User: Which surface does this nanobody cover on its target, a bacterial CsbD family protein?

Advisor: The modelled site spans the end of one helix, the loop after it, and a helical stretch further along the chain. All structures and changes in binding described here are computed, and none is measured.

User: The target sequence is: MNWDQIEGKWKQFSGSAQEQWGKLTSDDLATLTGQKDQLVGKIQERYGIAKAEAEAQADKWSKALQPKKHESAASRL

The starting nanobody, numbered sequentially rather than by an antibody scheme, is: QVQLVESGGGSVQAGGSLRLSCAASGRTLGNFATAWFRQAPGKERENVAVINPDGDRTYYAESVKGRFTISRDNAKNTVYLQMNSLKPEDTAVYYCAATRLVSSRLINQNLYDYWGQGTQVTVSS

Here is the predicted structure of the unmutated complex.
Amino acid sequence: MNWDQIEGKWKQFSGSAQEQWGKLTSDDLATLTGQKDQLVGKIQERYGIAKAEAEAQADKWSKALQPKKHESAASRL
Amino acid sequence: QVQLVESGGGSVQAGGSLRLSCAASGRTLGNFATAWFRQAPGKERENVAVINPDGDRTYYAESVKGRFTISRDNAKNTVYLQMNSLKPEDTAVYYCAATRLVSSRLINQNLYDYWGQGTQVTVSS
């Protein structure tokens, strides 16, 4: 998915971000709007990694991201 | 949310072998990089080995290369550390840890989200 889509539907995808980055807190998710730079900055803060590495993580996550449908999440684990 | 439980620790004489297990519940480890860390008394916790989610890439600390093997059994949702040719210096509490970050070089403990309680390994001379 692209970042405009993620921003527009952040509530739908914030749980996926927390699953991907377990150090993101519920408060972190509530303050984010789904903009790439905001998410990247919080990943940098929580993990202590360089911006370029956090961007690579976010890019990979966004490209693998799919809108939720009726399928069980367990089938993807 | 993943819960990790280590087992297989114990006491062994130098030159002996042990196999540690890290059993996961709640979620499959197949989406996680998994690592073993250890902490000896009075020392900082250090990375021992890392295995990627697919199991096809591993990393080992220089102090354990050739003696320890990390492996994964996704059907049992379990990661193993086979420890051979044990030395007194290997005495430590061993911890299993997991993260969804993608890197075969996840040696920094700050990158790990989930941790087990630890299992004691004691190697006597």

Every swap is in the nanobody, and each step is compared with the working design, the best so far. Asp113Ala is in CDR3, with no known contacts because the starting complex cannot be modelled reliably. Good idea or bad idea for binding?

Advisor: Neither, really. Predicted binding holds steady. Removing the charge leaves the placement just as uncertain, and the starting sequence remains the working design.

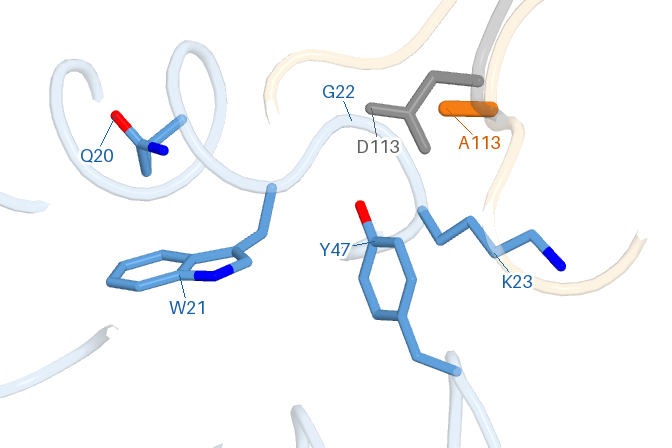
Asp113Ala near target residues Gln20, Gly22 and Lys23, with the old side chain gray, the new one orange and the target's residues blue. Here and below, any dashes link polar atoms that lie close in one sampled model; the description keeps to bonds found in a majority of the models.

User: What does Leu111Ala do to affinity? This CDR3 leucine has no known partner either.

Advisor: Reduces it, by prediction, so the swap is dropped. The larger side chain may support the loop, but with no dependable model of the complex that is a guess.

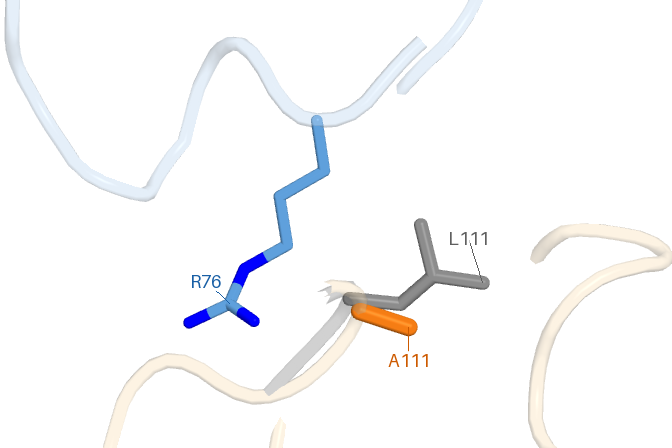
Leu111Ala beside target Arg76, with the old binder laid onto the new pose.

User: How would you describe the impact of Arg100Asn with Leu101His, neighbours in CDR3 whose contacts are also unknown?

Advisor: Negative, the prediction says. The pair gives up a positive charge and a hydrophobic side chain together. The binder still has no clear placement, and neither swap can be singled out.

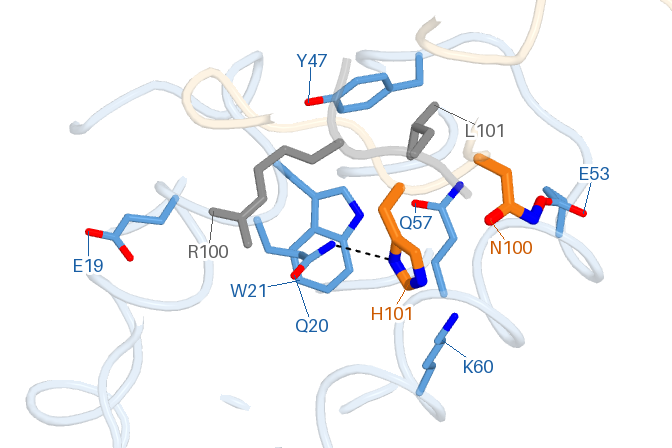
Arg100Asn and Leu101His among target residues including Gln20, Tyr47 and Gln57.

User: What is the expected affinity change for Arg100His alone, at that same unplaced arginine?

Advisor: A decrease. The docking stays unresolved, so no particular contact can be blamed. Perhaps a short ring is a poor substitute for a long, flexible side chain.

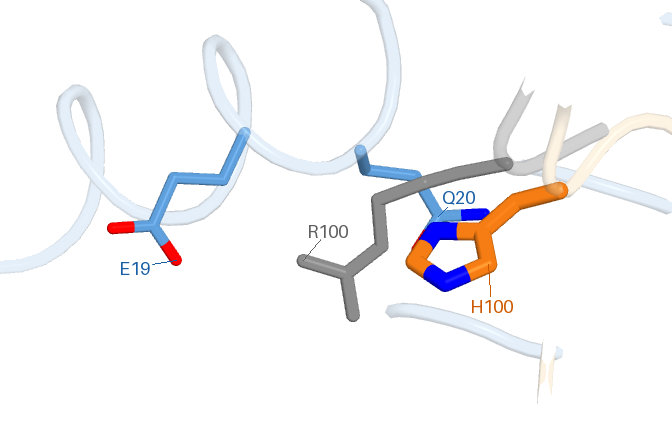
Arg100His beside target Glu19 and Gln20.

User: Take that pair of positions again, partners still unknown. Is Arg100Lys with Leu101Asn a good idea or a bad one?

Advisor: A bad one; predicted binding drops, again without a trustworthy arrangement. Keeping a positive charge at 100 is not enough here. Both polar replacements of Leu101 accompany a decline, though neither comes alone. The starting sequence stays.

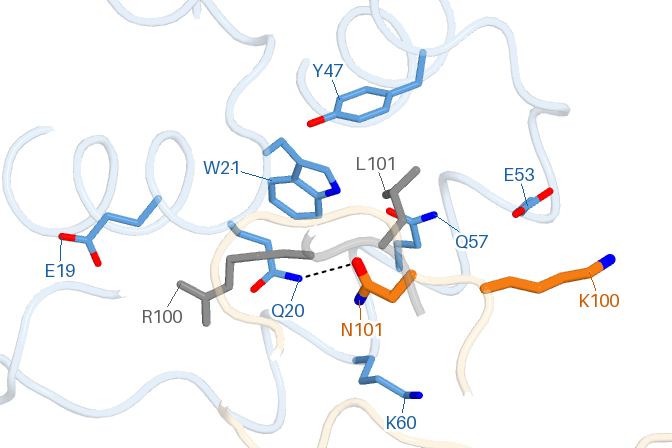
Arg100Lys and Leu101Asn among target residues including Gln20, Tyr47 and Gln57.

User: What does Val102Trp together with Asp113Ala do to affinity? Neither CDR3 residue has an established contact.

Advisor: Raises it, in the prediction, and a credible complex appears. Trp102 rests against target Ala56, Gln57 and Lys60, and its backbone hydrogen-bonds to Gln57. Ala113 lies against target Gly22.

Since Asp113Ala alone makes little difference, the tryptophan probably drives the gain, though the two may cooperate. Its broad ring can cover the hydrocarbon parts of glutamine and lysine side chains as valine cannot. Both swaps enter the working design.

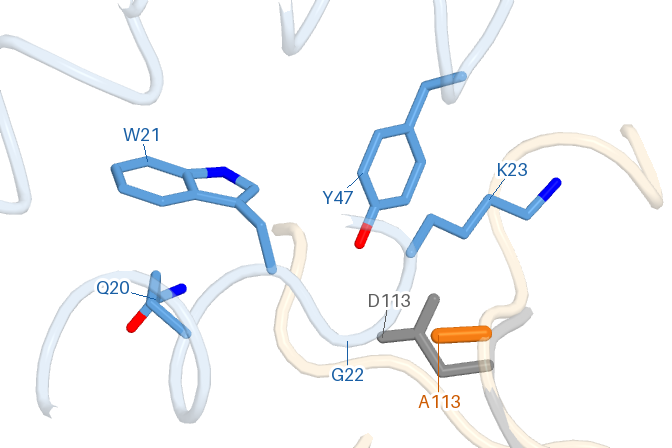
Asp113Ala near target Gln20, Trp21, Gly22, Lys23 and Tyr47.

User: Gln109, in CDR3, has no lasting contact with the target. How would you describe the impact of Gln109Glu?

Advisor: Negligible, as modelled. The glutamate finds no partner either, which probably explains why the added charge matters so little. Gln109 stays.

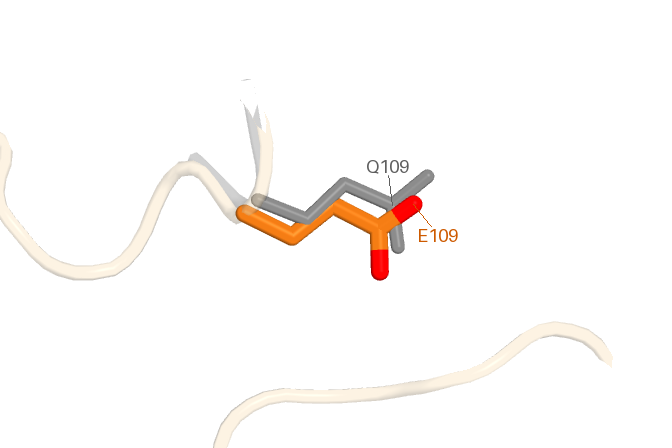
Gln109Glu, with no target residue close enough to draw.

User: Thr34 in CDR1 stays off the target, while Arg100 leans on target Gln20. What is the expected affinity change for Thr34Val with Arg100Met?

Advisor: A decrease, and the binder's placement becomes uncertain again. With no usable contacts to inspect, the cause could be either swap or their combination. The pair is dropped.

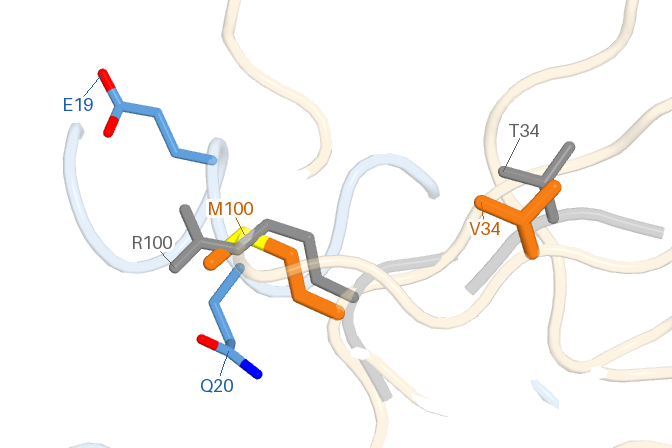
Thr34Val and Arg100Met, with target Glu19 and Gln20.

User: Suppose that arginine against Gln20 is changed along with Gly30, a CDR1 residue with no steady contact. Gly30Ser with Arg100Met: good idea or bad?

Advisor: Neither; computed binding is about level. Ser30 stays clear of the target. Met100 keeps the packing against target Gln20 and adds a hydrogen bond to it from its own backbone. The position apparently can do without a positive charge, but the new bond brings no evident gain, and the working design is unchanged.

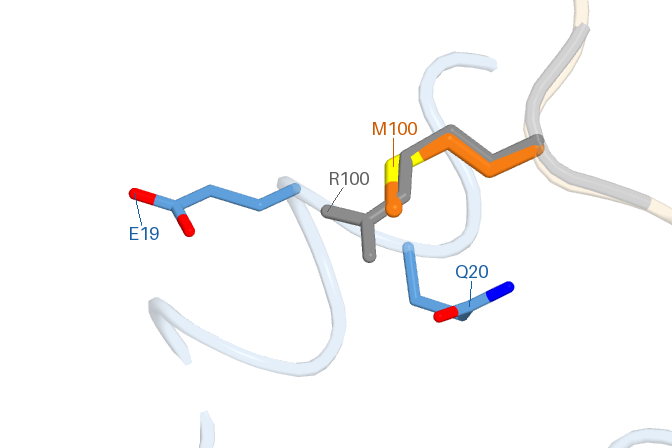
Arg100Met beside target Glu19 and Gln20.

User: What happens to affinity with Arg100Met plus Ser104Asp? The arginine touches Gln20 as before, and Ser104 in CDR3 has no regular partner.

Advisor: Predicted affinity rises sharply, and both swaps are carried forward. Met100 again lies against target Gln20 and hydrogen-bonds to it through the backbone, while Asp104 makes no steady contact.

The contacts don't explain a gain this large, since methionine makes the same ones in the previous step. Aspartate might steady the loop or improve its charge balance, but it is never tested alone, so the credit belongs to the pair.

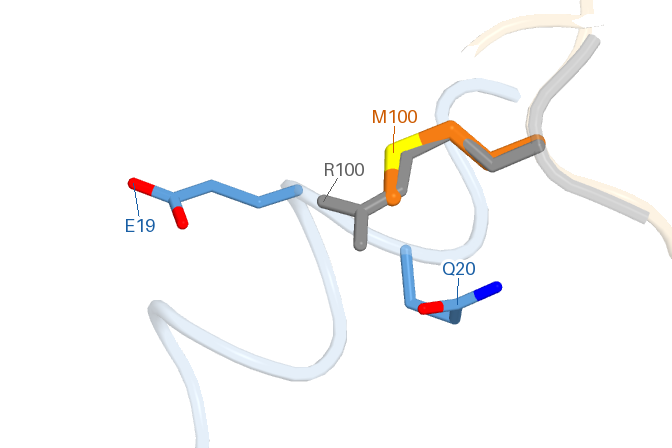
Arg100Met with target residues Glu19 and Gln20.

User: How would you describe the impact of Gly30Ser by itself, where the glycine still isn't engaging the target?

Advisor: Negligible, going by the prediction. Serine doesn't engage it either, and CDR1 seems to tolerate the small side chain. Gly30 stays.

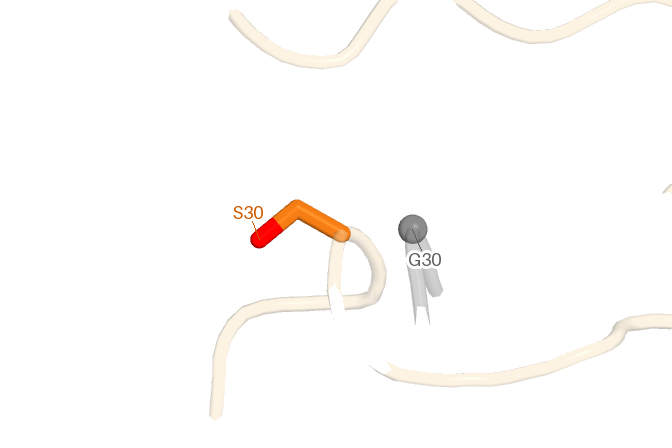
Gly30Ser, with no target residue within drawing range.

User: Asn110 in CDR3 hydrogen-bonds through its backbone to target Lys23. What is the expected affinity change for Asn110Asp?

Advisor: A large decrease, and the complex is no longer modelled reliably. An acid near a lysine sounds attractive, but the existing bond uses the backbone, and nothing shows that the side chains would pair. Aspartate replaces an amide that can donate hydrogen bonds with a charged group that only accepts them, which may disturb the loop's shape. Asn110 stays.

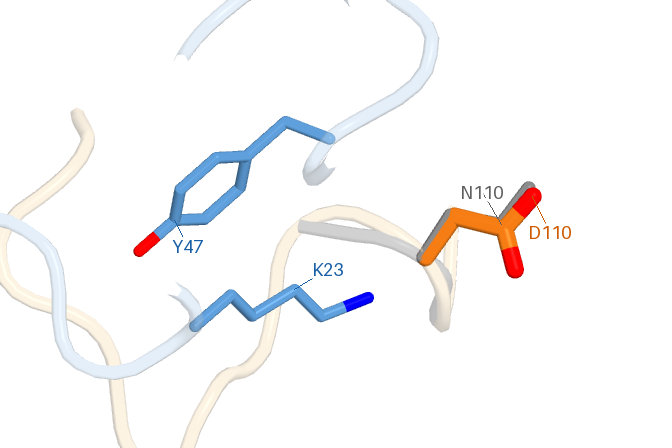
Asn110Asp near target Lys23 and Tyr47, with the variant laid onto the earlier design's pose.

User: Ile107 is in CDR3, without any persistent target contact. Is Ile107Thr a good idea or a bad one?

Advisor: A good one; predicted affinity rises, and Thr107 joins the working design. It makes no steady contact either, so the interface offers no direct explanation. Threonine keeps isoleucine's branching near the backbone while being smaller and more polar, which might suit the loop better.

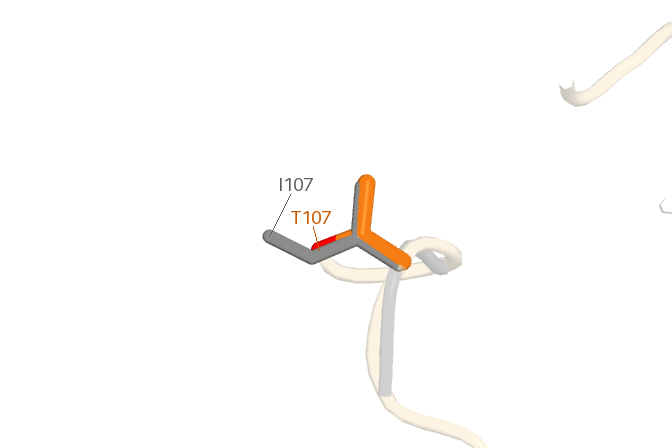
Ile107Thr, with no target residue near enough to show.

User: What does Thr34Val do to affinity on its own? The threonine still sits apart from the target.

Advisor: Leaves it about the same, as computed. Valine has a similar shape and also stays out of contact. This suggests that the earlier decline with Thr34Val and Arg100Met depends on the surrounding sequence. Thr34 is kept.

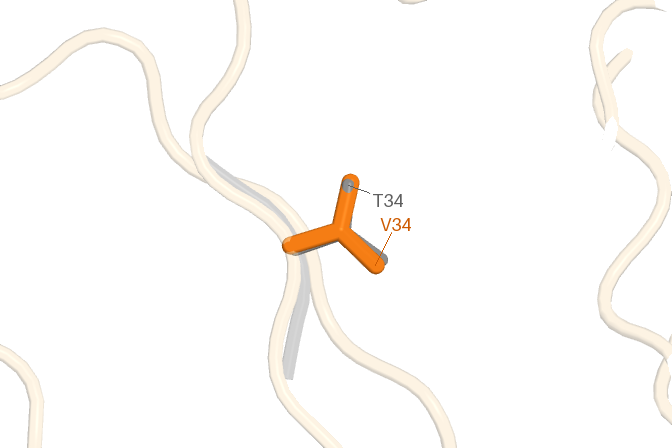
Thr34Val, with no target residue close enough to draw.

User: How would you describe the impact of combining Thr34Val and Gln109Glu, both at positions without steady contacts?

Advisor: Negligible, in the model. Neither new residue takes hold of the target, and two swaps that are each about neutral stay so together. Neither is adopted.

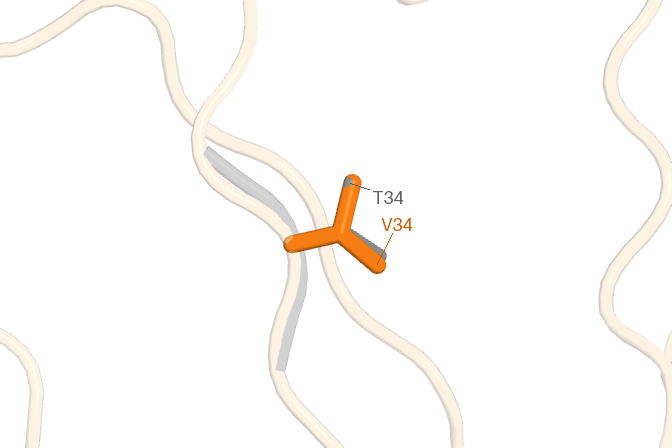
Thr34Val, without any target residue in drawing range.

User: With Thr107 in place and Gly30 still away from the target, what is the expected affinity change for Gly30Ser?

Advisor: None to speak of. Serine again finds no partner, so the change in CDR3 seems not to alter what this position tolerates. The working design keeps glycine.

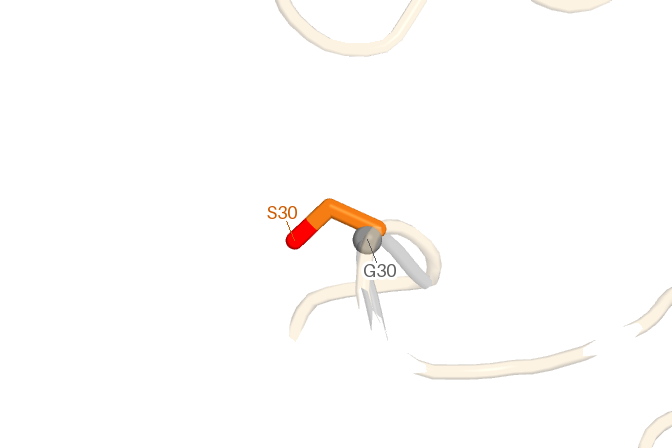
Gly30Ser, with no target residue nearby to show.

User: Arg105 in CDR3 forms a salt bridge with target Glu53, and Asn110 has its backbone bond to target Lys23. Arg105Asn with Asn110Trp: good idea or bad?

Advisor: Bad; predicted binding falls steeply, and no dependable placement remains. A short, neutral asparagine cannot form the salt bridge, and a bulky tryptophan may distort the loop near Lys23. Either could be responsible, though the aspartate result already suggests that position 110 is sensitive. Both swaps are dropped.

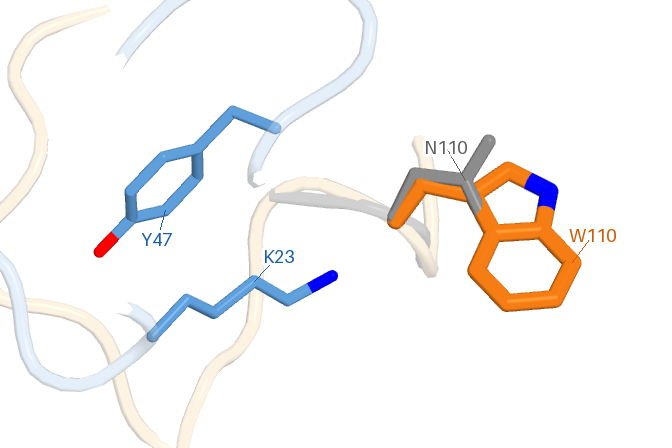
Asn110Trp near target Lys23 and Tyr47, with the variant superimposed on the earlier design's pose.

User: Which design comes out best overall?

Advisor: The one carrying Arg100Met, Val102Trp, Ser104Asp, Ile107Thr and Asp113Ala, all in CDR3. It is predicted to bind far better than the starting nanobody, with moderate confidence in the modelled interface.

Its sequence is: QVQLVESGGGSVQAGGSLRLSCAASGRTLGNFATAWFRQAPGKERENVAVINPDGDRTYYAESVKGRFTISRDNAKNTVYLQMNSLKPEDTAVYYCAATMLWSDRLTNQNLYAYWGQGTQVTVSS

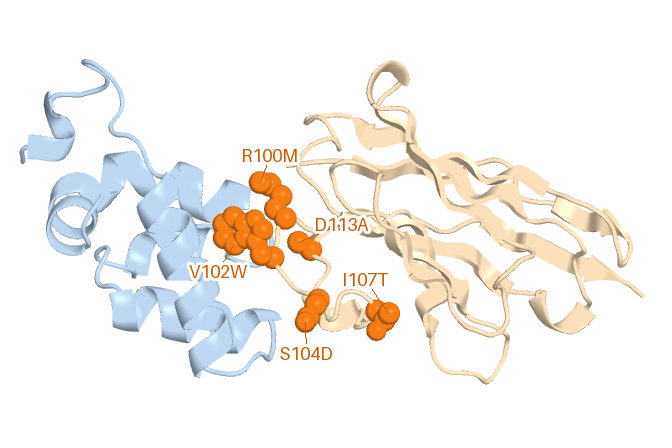
The whole final complex, with the target pale blue, the binder pale orange and side chains that differ from the start as orange spheres.

User: So what does this target want from a binder?

Advisor: The predictions favor an interface carried mainly by CDR3. Along the target's later helical stretch, they favor a large aromatic at binder position 102. In the final model, Trp102 touches target Gln20, Gln57, Lys60 and Trp61, with a backbone hydrogen bond to Gln57. Beside it, hydrophobic Leu101 rests on target Tyr47 and Gln57, and the long, positive Arg105 pairs with target Glu53. Both look worth keeping, although neither is changed alone.

Around the target's earlier helix and loop, the models favor close packing and backbone hydrogen bonds. Binder Met100 fits against target Gln20, and Asn110 bonds to Lys23. The binder's small Ala113 and aromatic Tyr114 lie against target Gly22, which has no side chain to obstruct them. From CDR1, Arg27 touches target Glu19 and hydrogen-bonds to its backbone.

Residues off the interface matter too: the predictions favor Thr107, and Asp104 in company with Met100, for reasons the contacts don't reveal. The swaps tried at 30, 34 and 109 offer no predicted gain.

The clearest things to avoid are aspartate at 110, and tryptophan there combined with loss of Arg105. Weaker evidence, from poorly placed models, argues against histidine at 100, alanine at 111, and polar replacements at 100 and 101 together.